User: The target is the bacterial killer suppression protein HigA.

Target sequence: MAVELTFKTKKLEKCASNFRRCQREMGLVRAQRFHRRLSDLFHASSLDDLQHLPGHFHELVGTRKGQWSCDLDQPYRLIFEPIDSAGRPIIVVVEIVDYH

Starting nanobody sequence: QVQLQESGGGLVQAGDSLRLSCAASGRTSSVFHMGWFRQAPGKEREFVAGIDVIVSRTHYADFVKGRFTISRDNVKNTVYLQMNSLKPEDTAVYYCAASASPDNDWEPADFDYWGQGTQVTVSS

The two are predicted to dock like this:
């Protein structure tokens, strides 16, 4: 079913709600990828289904266990965290990181 | 590849309410924006209300002035337009529209998919 998205920071939330704001903050290509990934998360039937989409969705290990990563434009990645709830699935959009 | 089907139109009297529905089907995961436009005879199609699918932020034309409310049922992929305090000047064909682009200025040209329209007629 449709996922509820929440955002760890106001900056991410504002970027999600206003594409031109997002473009100003991170550039056109990254903004397009960011919004594409948000739509994929929003419409996902399950986390397993995300792994069939472009963007290398995968669960992280070690200190980030429980968090997931997907690609934006190189070398940036989007980090998100699914939250167990009794109701609707919730995904927290955590941060964008520079990955080498 | 997105299909939109409106319902809920009809003939009402000034002051009445109507609730329009727009069911989306097909590749709905490609949709970033959904909204309502209207076209009265002899006029151009104009924006009424819209919603950003992912964050559920709503947008309204100035003439709405709090009389209309847009909402979305994410489970059913259905968008609603609650129209209260209807006036004869609200008489128009109302169209549901959807956009597959994250950038959107709520202009007809920004929308990729359109419904067939539903007639709303408000008599005085």
């Amino acid at each position: 079913m449709a996922v509820e998205l929440t955002f760890k920071t106001k900056k991410l939330e504002k970027c999600a709600s206003n594409f031109r704001r997002c473009q100003r903050e991170m550039g056109l290509v990254r903004a397009q990828r960011f919004h594409r990934r948000l739509s994929d998360l929003f419409h996902a039937s399950s986390l397993d289904d995300l792994q069939h989409l472009p963007g290398h969705f995968h669960e992280l290990v070690g200190t980030r266990k429980g968090q997931w990563s997907c690609d934006l434009d190189q070398p940036y990645r989007l980090i998100f965290e699914p939250i167990d709830s009794a109701g609707r699935p919730i995904i927290v959009v955590v941060e964008i990181v520079d990955y080498h | 590849q997105v299909q939109l089907q409106e319902s809920g139109g009809g003939l009402v009297q000034a002051g009445d309410s109507l609730r329009l529905s727009c069911a989306a089907s097909g590749r709905t995961s490609s949709v970033f924006h959904m909204g309502w436009f209207r076209q009265a005879p002899g006029k151009e199609r104009e924006f009424v209300a819209g919603i950003d699918v992912i964050v559920s932020r709503t947008h309204y034309a100035d003439f709405v002035k709090g009389r209309f409310t847009i909402s979305r049922d994410n489970v059913k992929n259905t968008v609603y337009l609650q129209m209260n305090s209807l006036k004869p000047e609200d008489t128009a064909v109302y169209y549901c529209a959807a956009s597959a682009s994250p950038d959107n200025d709520w202009e007809p040209a920004d929308f990729d998919y359109w419904g067939q329209g539903t007639q709303v007629t408000v008599s005085s």

Advisor: All structures and binding changes here are computed predictions, not laboratory measurements.

User: Numbering each chain sequentially, is mutating the binder's isoleucine 54 to threonine likely to strengthen binding?

Advisor: No, it is predicted to weaken it greatly. Ile54, in CDR2, rests against the target's Leu38, Ser39 and Phe42. With threonine, the binder has no reliable placement, probably because a smaller, polar side chain covers this largely hydrophobic helical patch poorly.

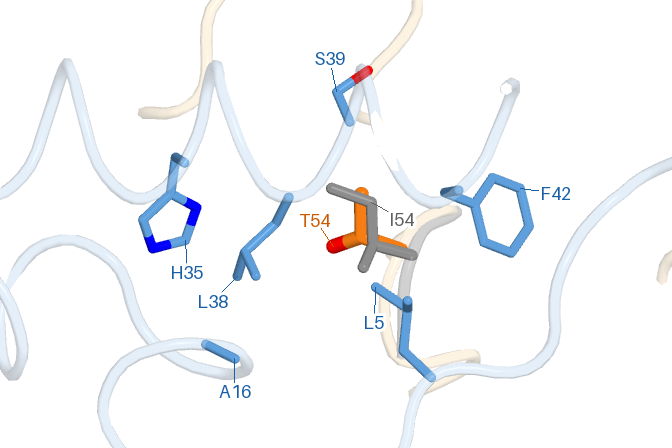
Isoleucine 54 to threonine, overlaid on the earlier pose, with the old side chain gray, the new one orange, and target residues including Leu38, Ser39 and Phe42 blue. Each close-up shows one of several predicted models, with close polar atoms joined by dashes; the text follows the consensus of the predictions, so the two can differ.

User: How does serine 29 to threonine plus valine 55 to glutamine stack up against the starting design?

Advisor: Behind it in predicted binding. In CDR1, Ser29 makes backbone hydrogen bonds to target Arg36 and Ser39 and touches His43, while Val55 in CDR2 meets target Ala16 and Ser17. The variant's pose is uncertain, and either mutation could be responsible.

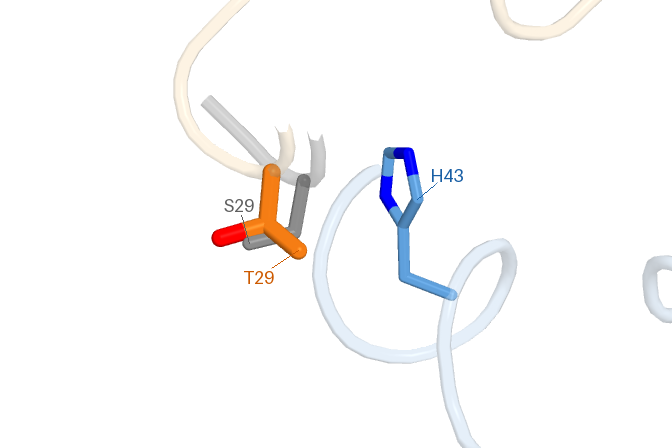
Serine 29 to threonine, beside target His43.

User: What happens to affinity with aspartate 105 to serine?

Advisor: Predicted affinity rises, making this the best design so far. Asp105 in CDR3 forms a salt bridge with target Arg20, which serine only grazes. Losing that bridge doesn't explain a gain, though binder Asp103 also pairs with Arg20, so a second negative charge may be unnecessary.

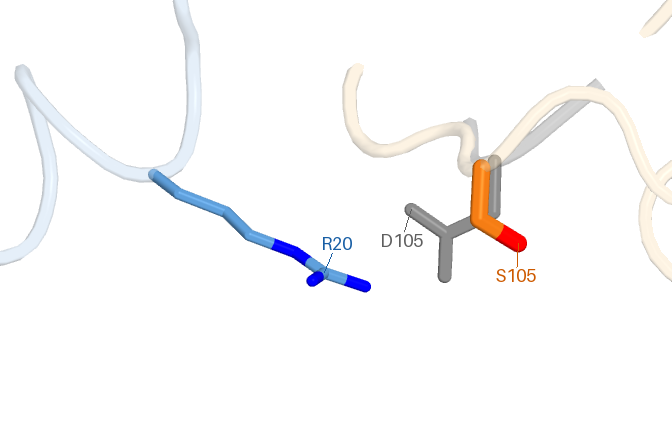
Aspartate 105 to serine, beside target Arg20.

User: Keeping Ser105, do serine 29 to asparagine, isoleucine 54 to histidine and aspartate 103 to tryptophan make a weaker binder?

Advisor: Yes, a much weaker one in the prediction, with no dependable pose. Histidine puts a polar ring where isoleucine meets target Leu38 and Phe42, and tryptophan cannot keep the salt bridge to target Arg20. Both are plausible costs, but the three effects can't be separated.

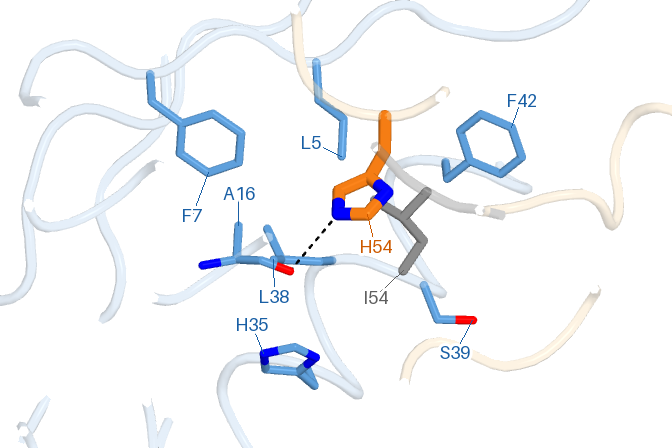
Isoleucine 54 to histidine, near target Leu38, Ser39 and Phe42.

User: Is phenylalanine 32 to tyrosine likely to strengthen binding?

Advisor: No, it is predicted to be about neutral, so it isn't kept. Either ring at this CDR1 position lies against target His35 and Ser39, and the added hydroxyl appears to find no new partner.

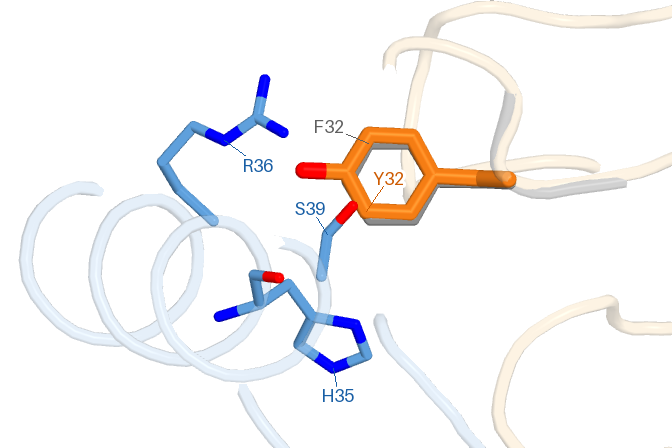
Phenylalanine 32 to tyrosine, with target His35, Arg36 and Ser39.

User: How does a variant with serine 29 to arginine, aspartate 52 to glutamate and aspartate 103 to glutamate compare with the best design so far?

Advisor: Far behind in modelled binding, and without a convincing pose. Arginine brings bulk and positive charge to a position near target Arg36 and His43. The glutamates keep their charge but reach further, which might upset the fit beside target Ser17 at position 52, or the bridge to target Arg20 at position 103.

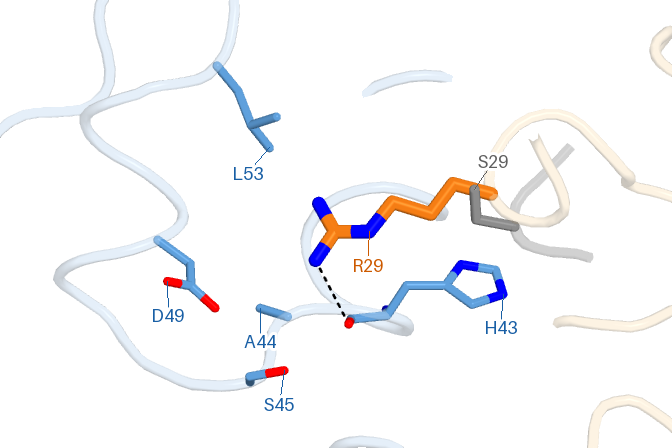
Serine 29 to arginine, near target His43, Ser45 and Asp49.

User: What does arginine 57 to threonine do to affinity?

Advisor: Predicted affinity holds steady, and the mutation isn't retained. Both side chains at this CDR2 position only brush target Ser17, suggesting that arginine's length and charge contribute little here.

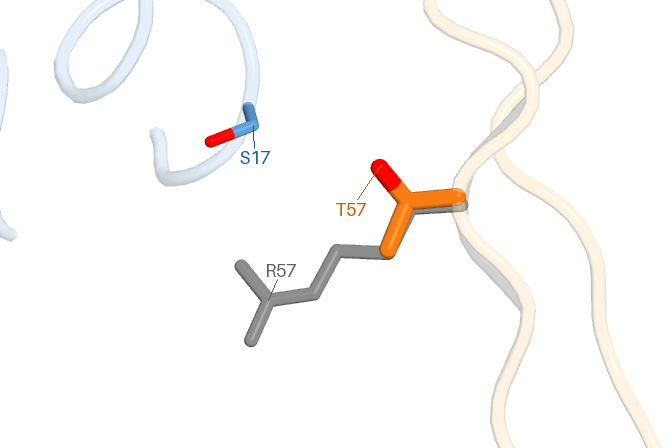
Arginine 57 to threonine, beside target Ser17.

User: Does aspartate 52 to asparagine with arginine 57 to serine weaken the binder?

Advisor: No, it is predicted to be stronger, in fact, and both mutations carry forward. Asp52 in CDR2 hardly reaches target Ser17, whereas Asn52, whose amide can donate a hydrogen bond, makes one to the backbone of target Ala16. Ser57 stays marginal.

Elsewhere, the binder's framework Arg72 meets target Phe42 as binder Val53 leaves it, and binder Ser29 loses both backbone hydrogen bonds. The new bond may help, but neither mutation is tested alone.

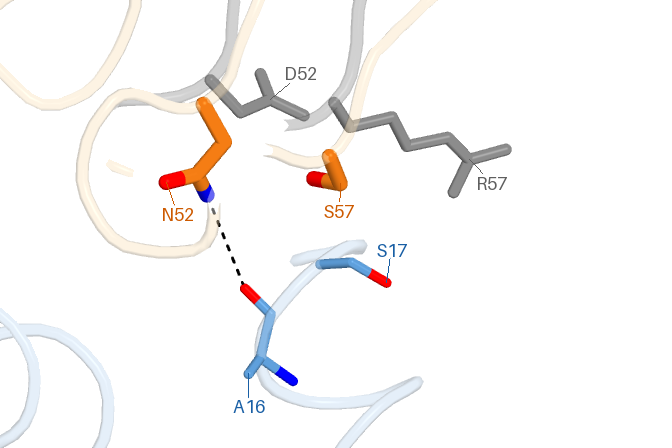
Arginine 57 to serine and aspartate 52 to asparagine, with target Ala16 and Ser17.

User: Are serine 57 to aspartate and proline 102 to isoleucine likely to strengthen binding?

Advisor: No, they are expected to weaken it sharply. Pro102 sits against target Phe19 and His35, and the variant finds no settled position on the target. Proline's rigid ring may both fit there and shape CDR3, although the new charge at 57 could also hurt.

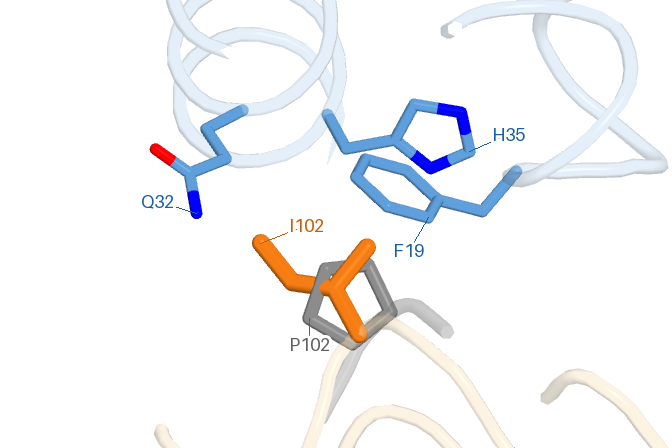
Proline 102 to isoleucine, with target Phe19, Gln32 and His35.

User: Where does histidine 33 to phenylalanine plus serine 101 to asparagine stand against the best design so far?

Advisor: Behind it in predicted binding. Neither position, in CDR1 and CDR3 respectively, consistently touches the target before or after, and binder Ser29 even regains its backbone hydrogen bond to target Ser39. The contacts don't explain this loss.

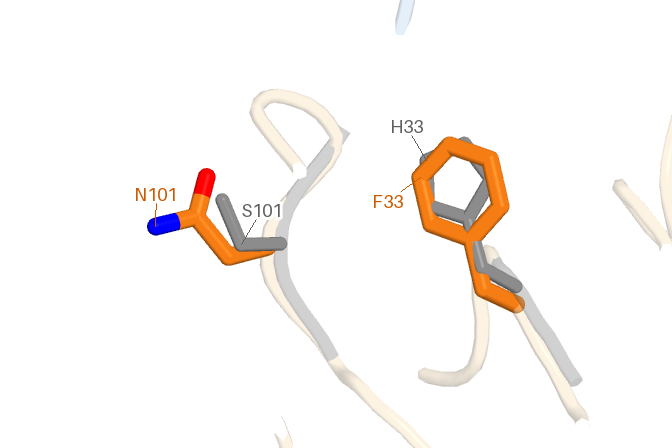
Histidine 33 to phenylalanine and serine 101 to asparagine, with no target residue close enough to draw.

User: What happens to affinity with serine 29 to aspartate and aspartate 103 to threonine?

Advisor: Computed affinity falls steeply. Asp29 still meets target His43, but Thr103 loses the salt bridge and packing with target Arg20 and scarcely reaches Phe19. Binder Arg72 also ends up near target Arg88, another positive charge. The lost CDR3 contacts are a likely cause, though not an isolated one.

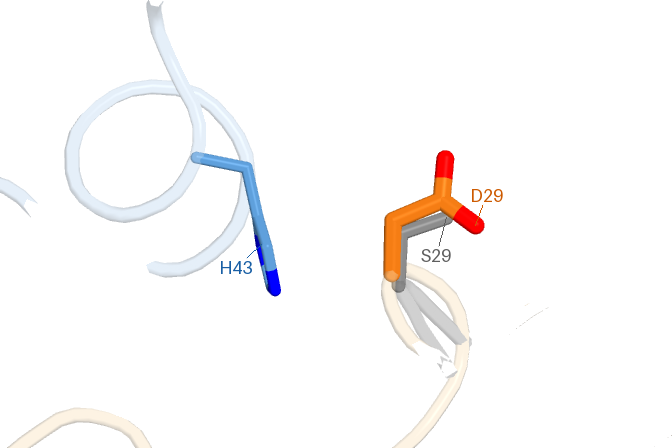
Serine 29 to aspartate, beside target His43.

User: Does serine 57 to threonine make a weaker binder?

Advisor: Not weaker, just about equivalent in the prediction, so serine stays. Threonine, with its extra methyl group, makes fuller contact with target Ser17, but that appears to be worth little.

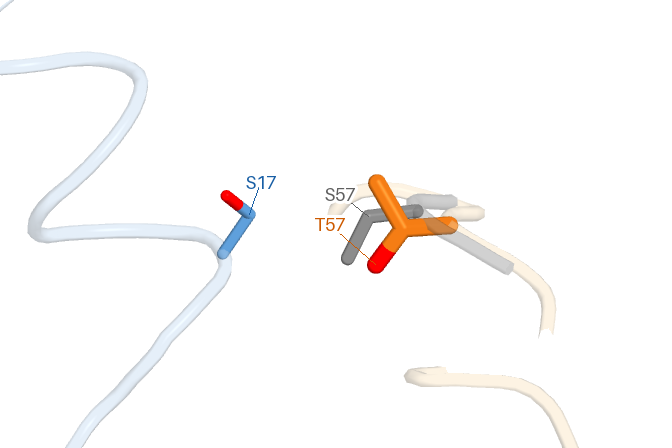
Serine 57 to threonine, beside target Ser17.

User: Is combining phenylalanine 32 to glycine, serine 57 to arginine and proline 102 to tryptophan likely to strengthen binding?

Advisor: No, predicted binding is far weaker, with no trustworthy pose. Glycine removes the ring that covers target His35 and Ser39, while tryptophan puts a much larger group beside target Phe19 and His35. The variant may thus open a gap in one place and crowd another.

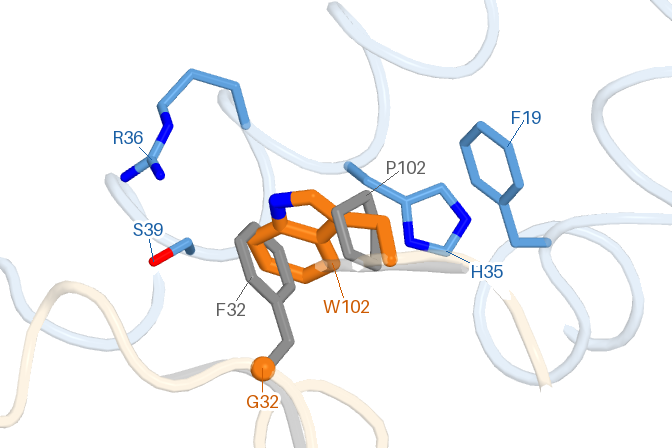
Proline 102 to tryptophan and phenylalanine 32 to glycine, overlaid on the earlier pose, with target Phe19, His35, Arg36 and Ser39.

User: How does serine 30 to arginine with serine 57 to arginine stack up against the best design so far?

Advisor: Far behind in computed binding. Arg57 gains a salt bridge to target Glu13, and binder Ser29 recovers its backbone bond to target Ser39. However, CDR1 position 30, previously without a steady contact, now holds a positive charge near target Arg36. That repulsion may outweigh the gains.

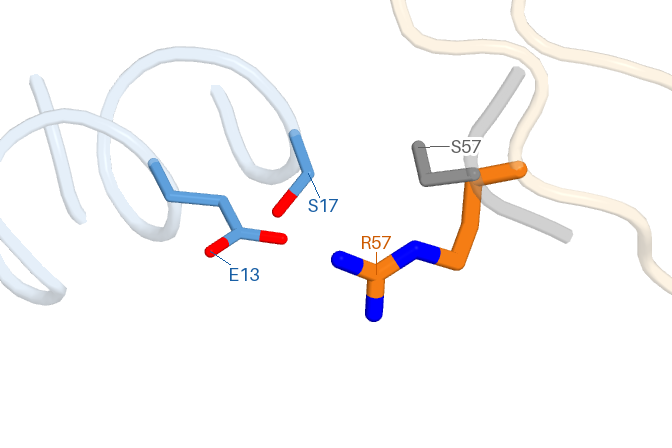
Serine 57 to arginine, with target Glu13 and Ser17.

User: How does affinity respond to aspartate 103 to tyrosine?

Advisor: Predicted affinity falls. Tyrosine still lies against target Phe19 and Arg20, but offers Arg20 a hydrogen bond in place of a salt bridge. This single mutation suggests that a bulky neutral group can't fully replace the compact negative charge.

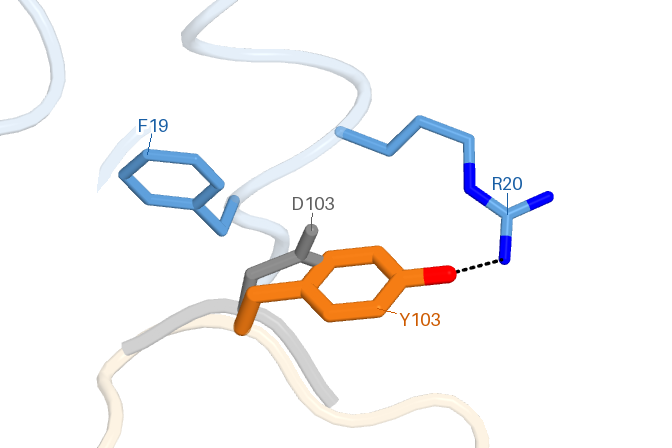
Aspartate 103 to tyrosine, with target Phe19 and Arg20.

User: Would serine 29 to glutamate, phenylalanine 32 to serine and serine 57 to lysine weaken the binder?

Advisor: Yes, it is predicted to be much weaker, and its placement becomes unreliable. Serine is probably too small to replace the ring against target His35 and Ser39. The longer, charged residues near target His43 and Ser17 may contribute too.

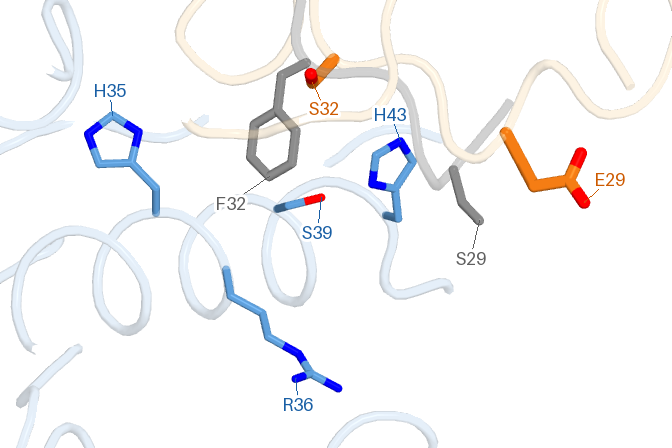
Serine 29 to glutamate and phenylalanine 32 to serine, with target His35, Arg36, Ser39 and His43.

User: Are phenylalanine 32 to tyrosine, serine 56 to alanine and alanine 100 to valine likely to strengthen binding?

Advisor: Yes, stronger binding is predicted, and all three are kept. Tyr32 preserves the contacts with target His35 and Ser39, while positions 56 in CDR2 and 100 in CDR3 have no consistent target contact before or after. The binder's framework Asn74 comes to rest on target Phe42.

Since tyrosine alone is neutral in an earlier design, the other two mutations may help by adjusting loop shape, but the contacts don't establish that.

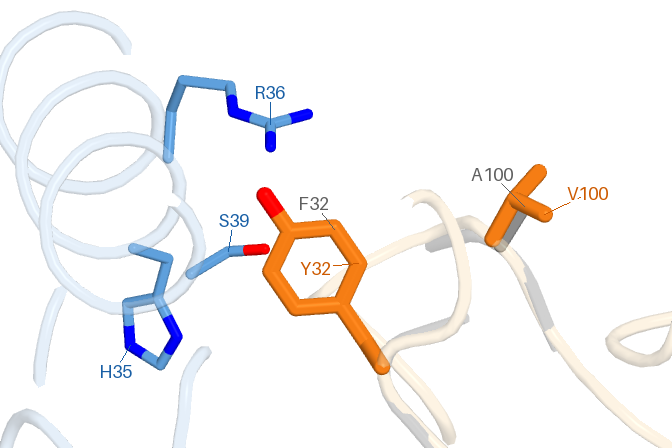
Phenylalanine 32 to tyrosine and alanine 100 to valine, with target His35, Arg36 and Ser39.

User: How does asparagine 52 to tyrosine plus valine 55 to phenylalanine compare with the best design so far?

Advisor: Far behind in predicted binding. Asn52 by now only grazes target Ala16, whereas Tyr52 hydrogen-bonds to target His35. Phe55 keeps valine's contacts with target Phe7 and Ala16 and adds Ser17. Binder Ser29 gains a backbone bond to target Arg36, and binder Val53 replaces Arg72 against target Phe42. These contacts don't explain the drop, though two large rings might strain the fit.

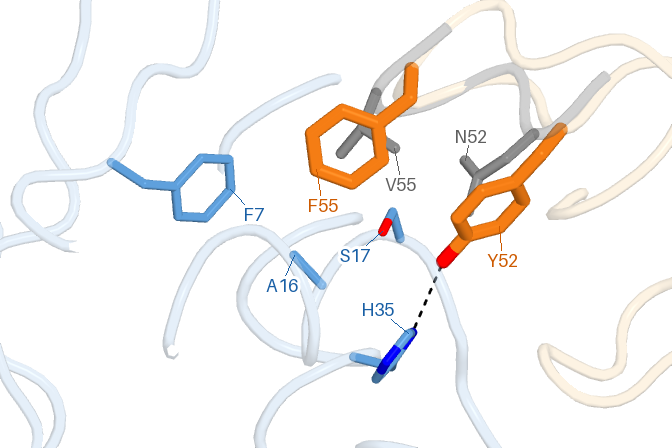
Valine 55 to phenylalanine and asparagine 52 to tyrosine, with target Phe7, Ala16, Ser17 and His35.

User: What happens to affinity with asparagine 52 to aspartate, valine 55 to asparagine and aspartate 103 to lysine?

Advisor: Modelled affinity drops greatly, and no clear pose emerges. Lysine reverses the charge facing target Arg20, asparagine puts a polar group by target Phe7 and Ala16, and aspartate restores a charge near target Ala16. Any of these could contribute.

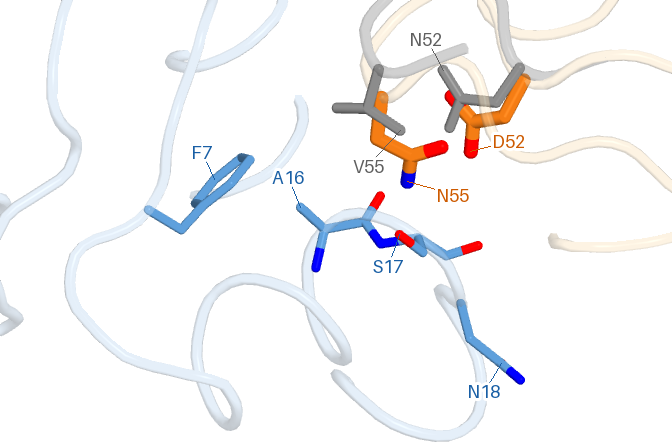
Valine 55 to asparagine and asparagine 52 to aspartate, overlaid on the earlier pose, with target Phe7, Ala16, Ser17 and Asn18.

User: Which design is best overall?

Advisor: The one combining aspartate 105 to serine, aspartate 52 to asparagine, arginine 57 to serine, phenylalanine 32 to tyrosine, serine 56 to alanine and alanine 100 to valine. Its predicted binding is far better than the starting design's, and its interface is modelled with confidence.

Final sequence: QVQLQESGGGLVQAGDSLRLSCAASGRTSSVYHMGWFRQAPGKEREFVAGINVIVASTHYADFVKGRFTISRDNVKNTVYLQMNSLKPEDTAVYYCAASVSPDNSWEPADFDYWGQGTQVTVSS

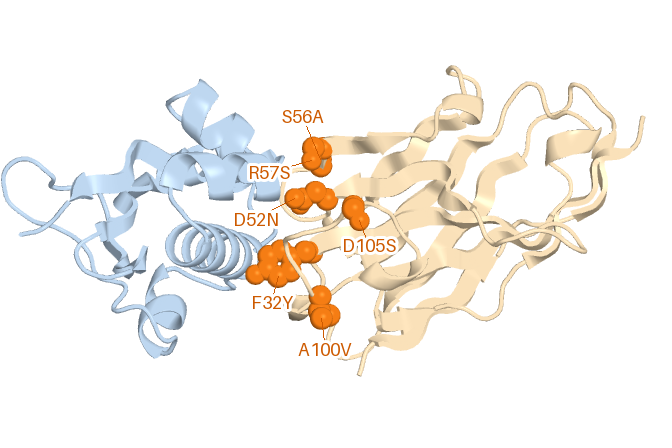
The whole final complex, with the target pale blue, the binder pale orange and side chains that differ from the start as orange spheres.

User: What does this target want from a binder?

Advisor: The predictions favor keeping the central contacts and adjusting the residues around them. The clearest preferences, each backed by a single mutation, are hydrophobic Ile54 against target Leu38, Ser39 and Phe42, and negatively charged Asp103 against target Phe19 and Arg20.

Less directly, they favor an aromatic ring at binder position 32 against target His35 and Ser39, Pro102 against target Phe19 and His35, compact, nonpolar Val55 by target Phe7 and Ala16, and small Ser29 by target Ser39 and His43. Framework Arg72 and Asn74 add contacts with target Phe42. At the binder's edges, serine is preferred to aspartate at 105, and Asn52 does well with either serine or threonine at 57.

The predictions disfavor polar replacements at 54 and loss of the negative charge at 103. Combined mutations also caution against removing the ring at 32, replacing Pro102, enlarging 52 and 55 together, or placing positive charge near target Arg36.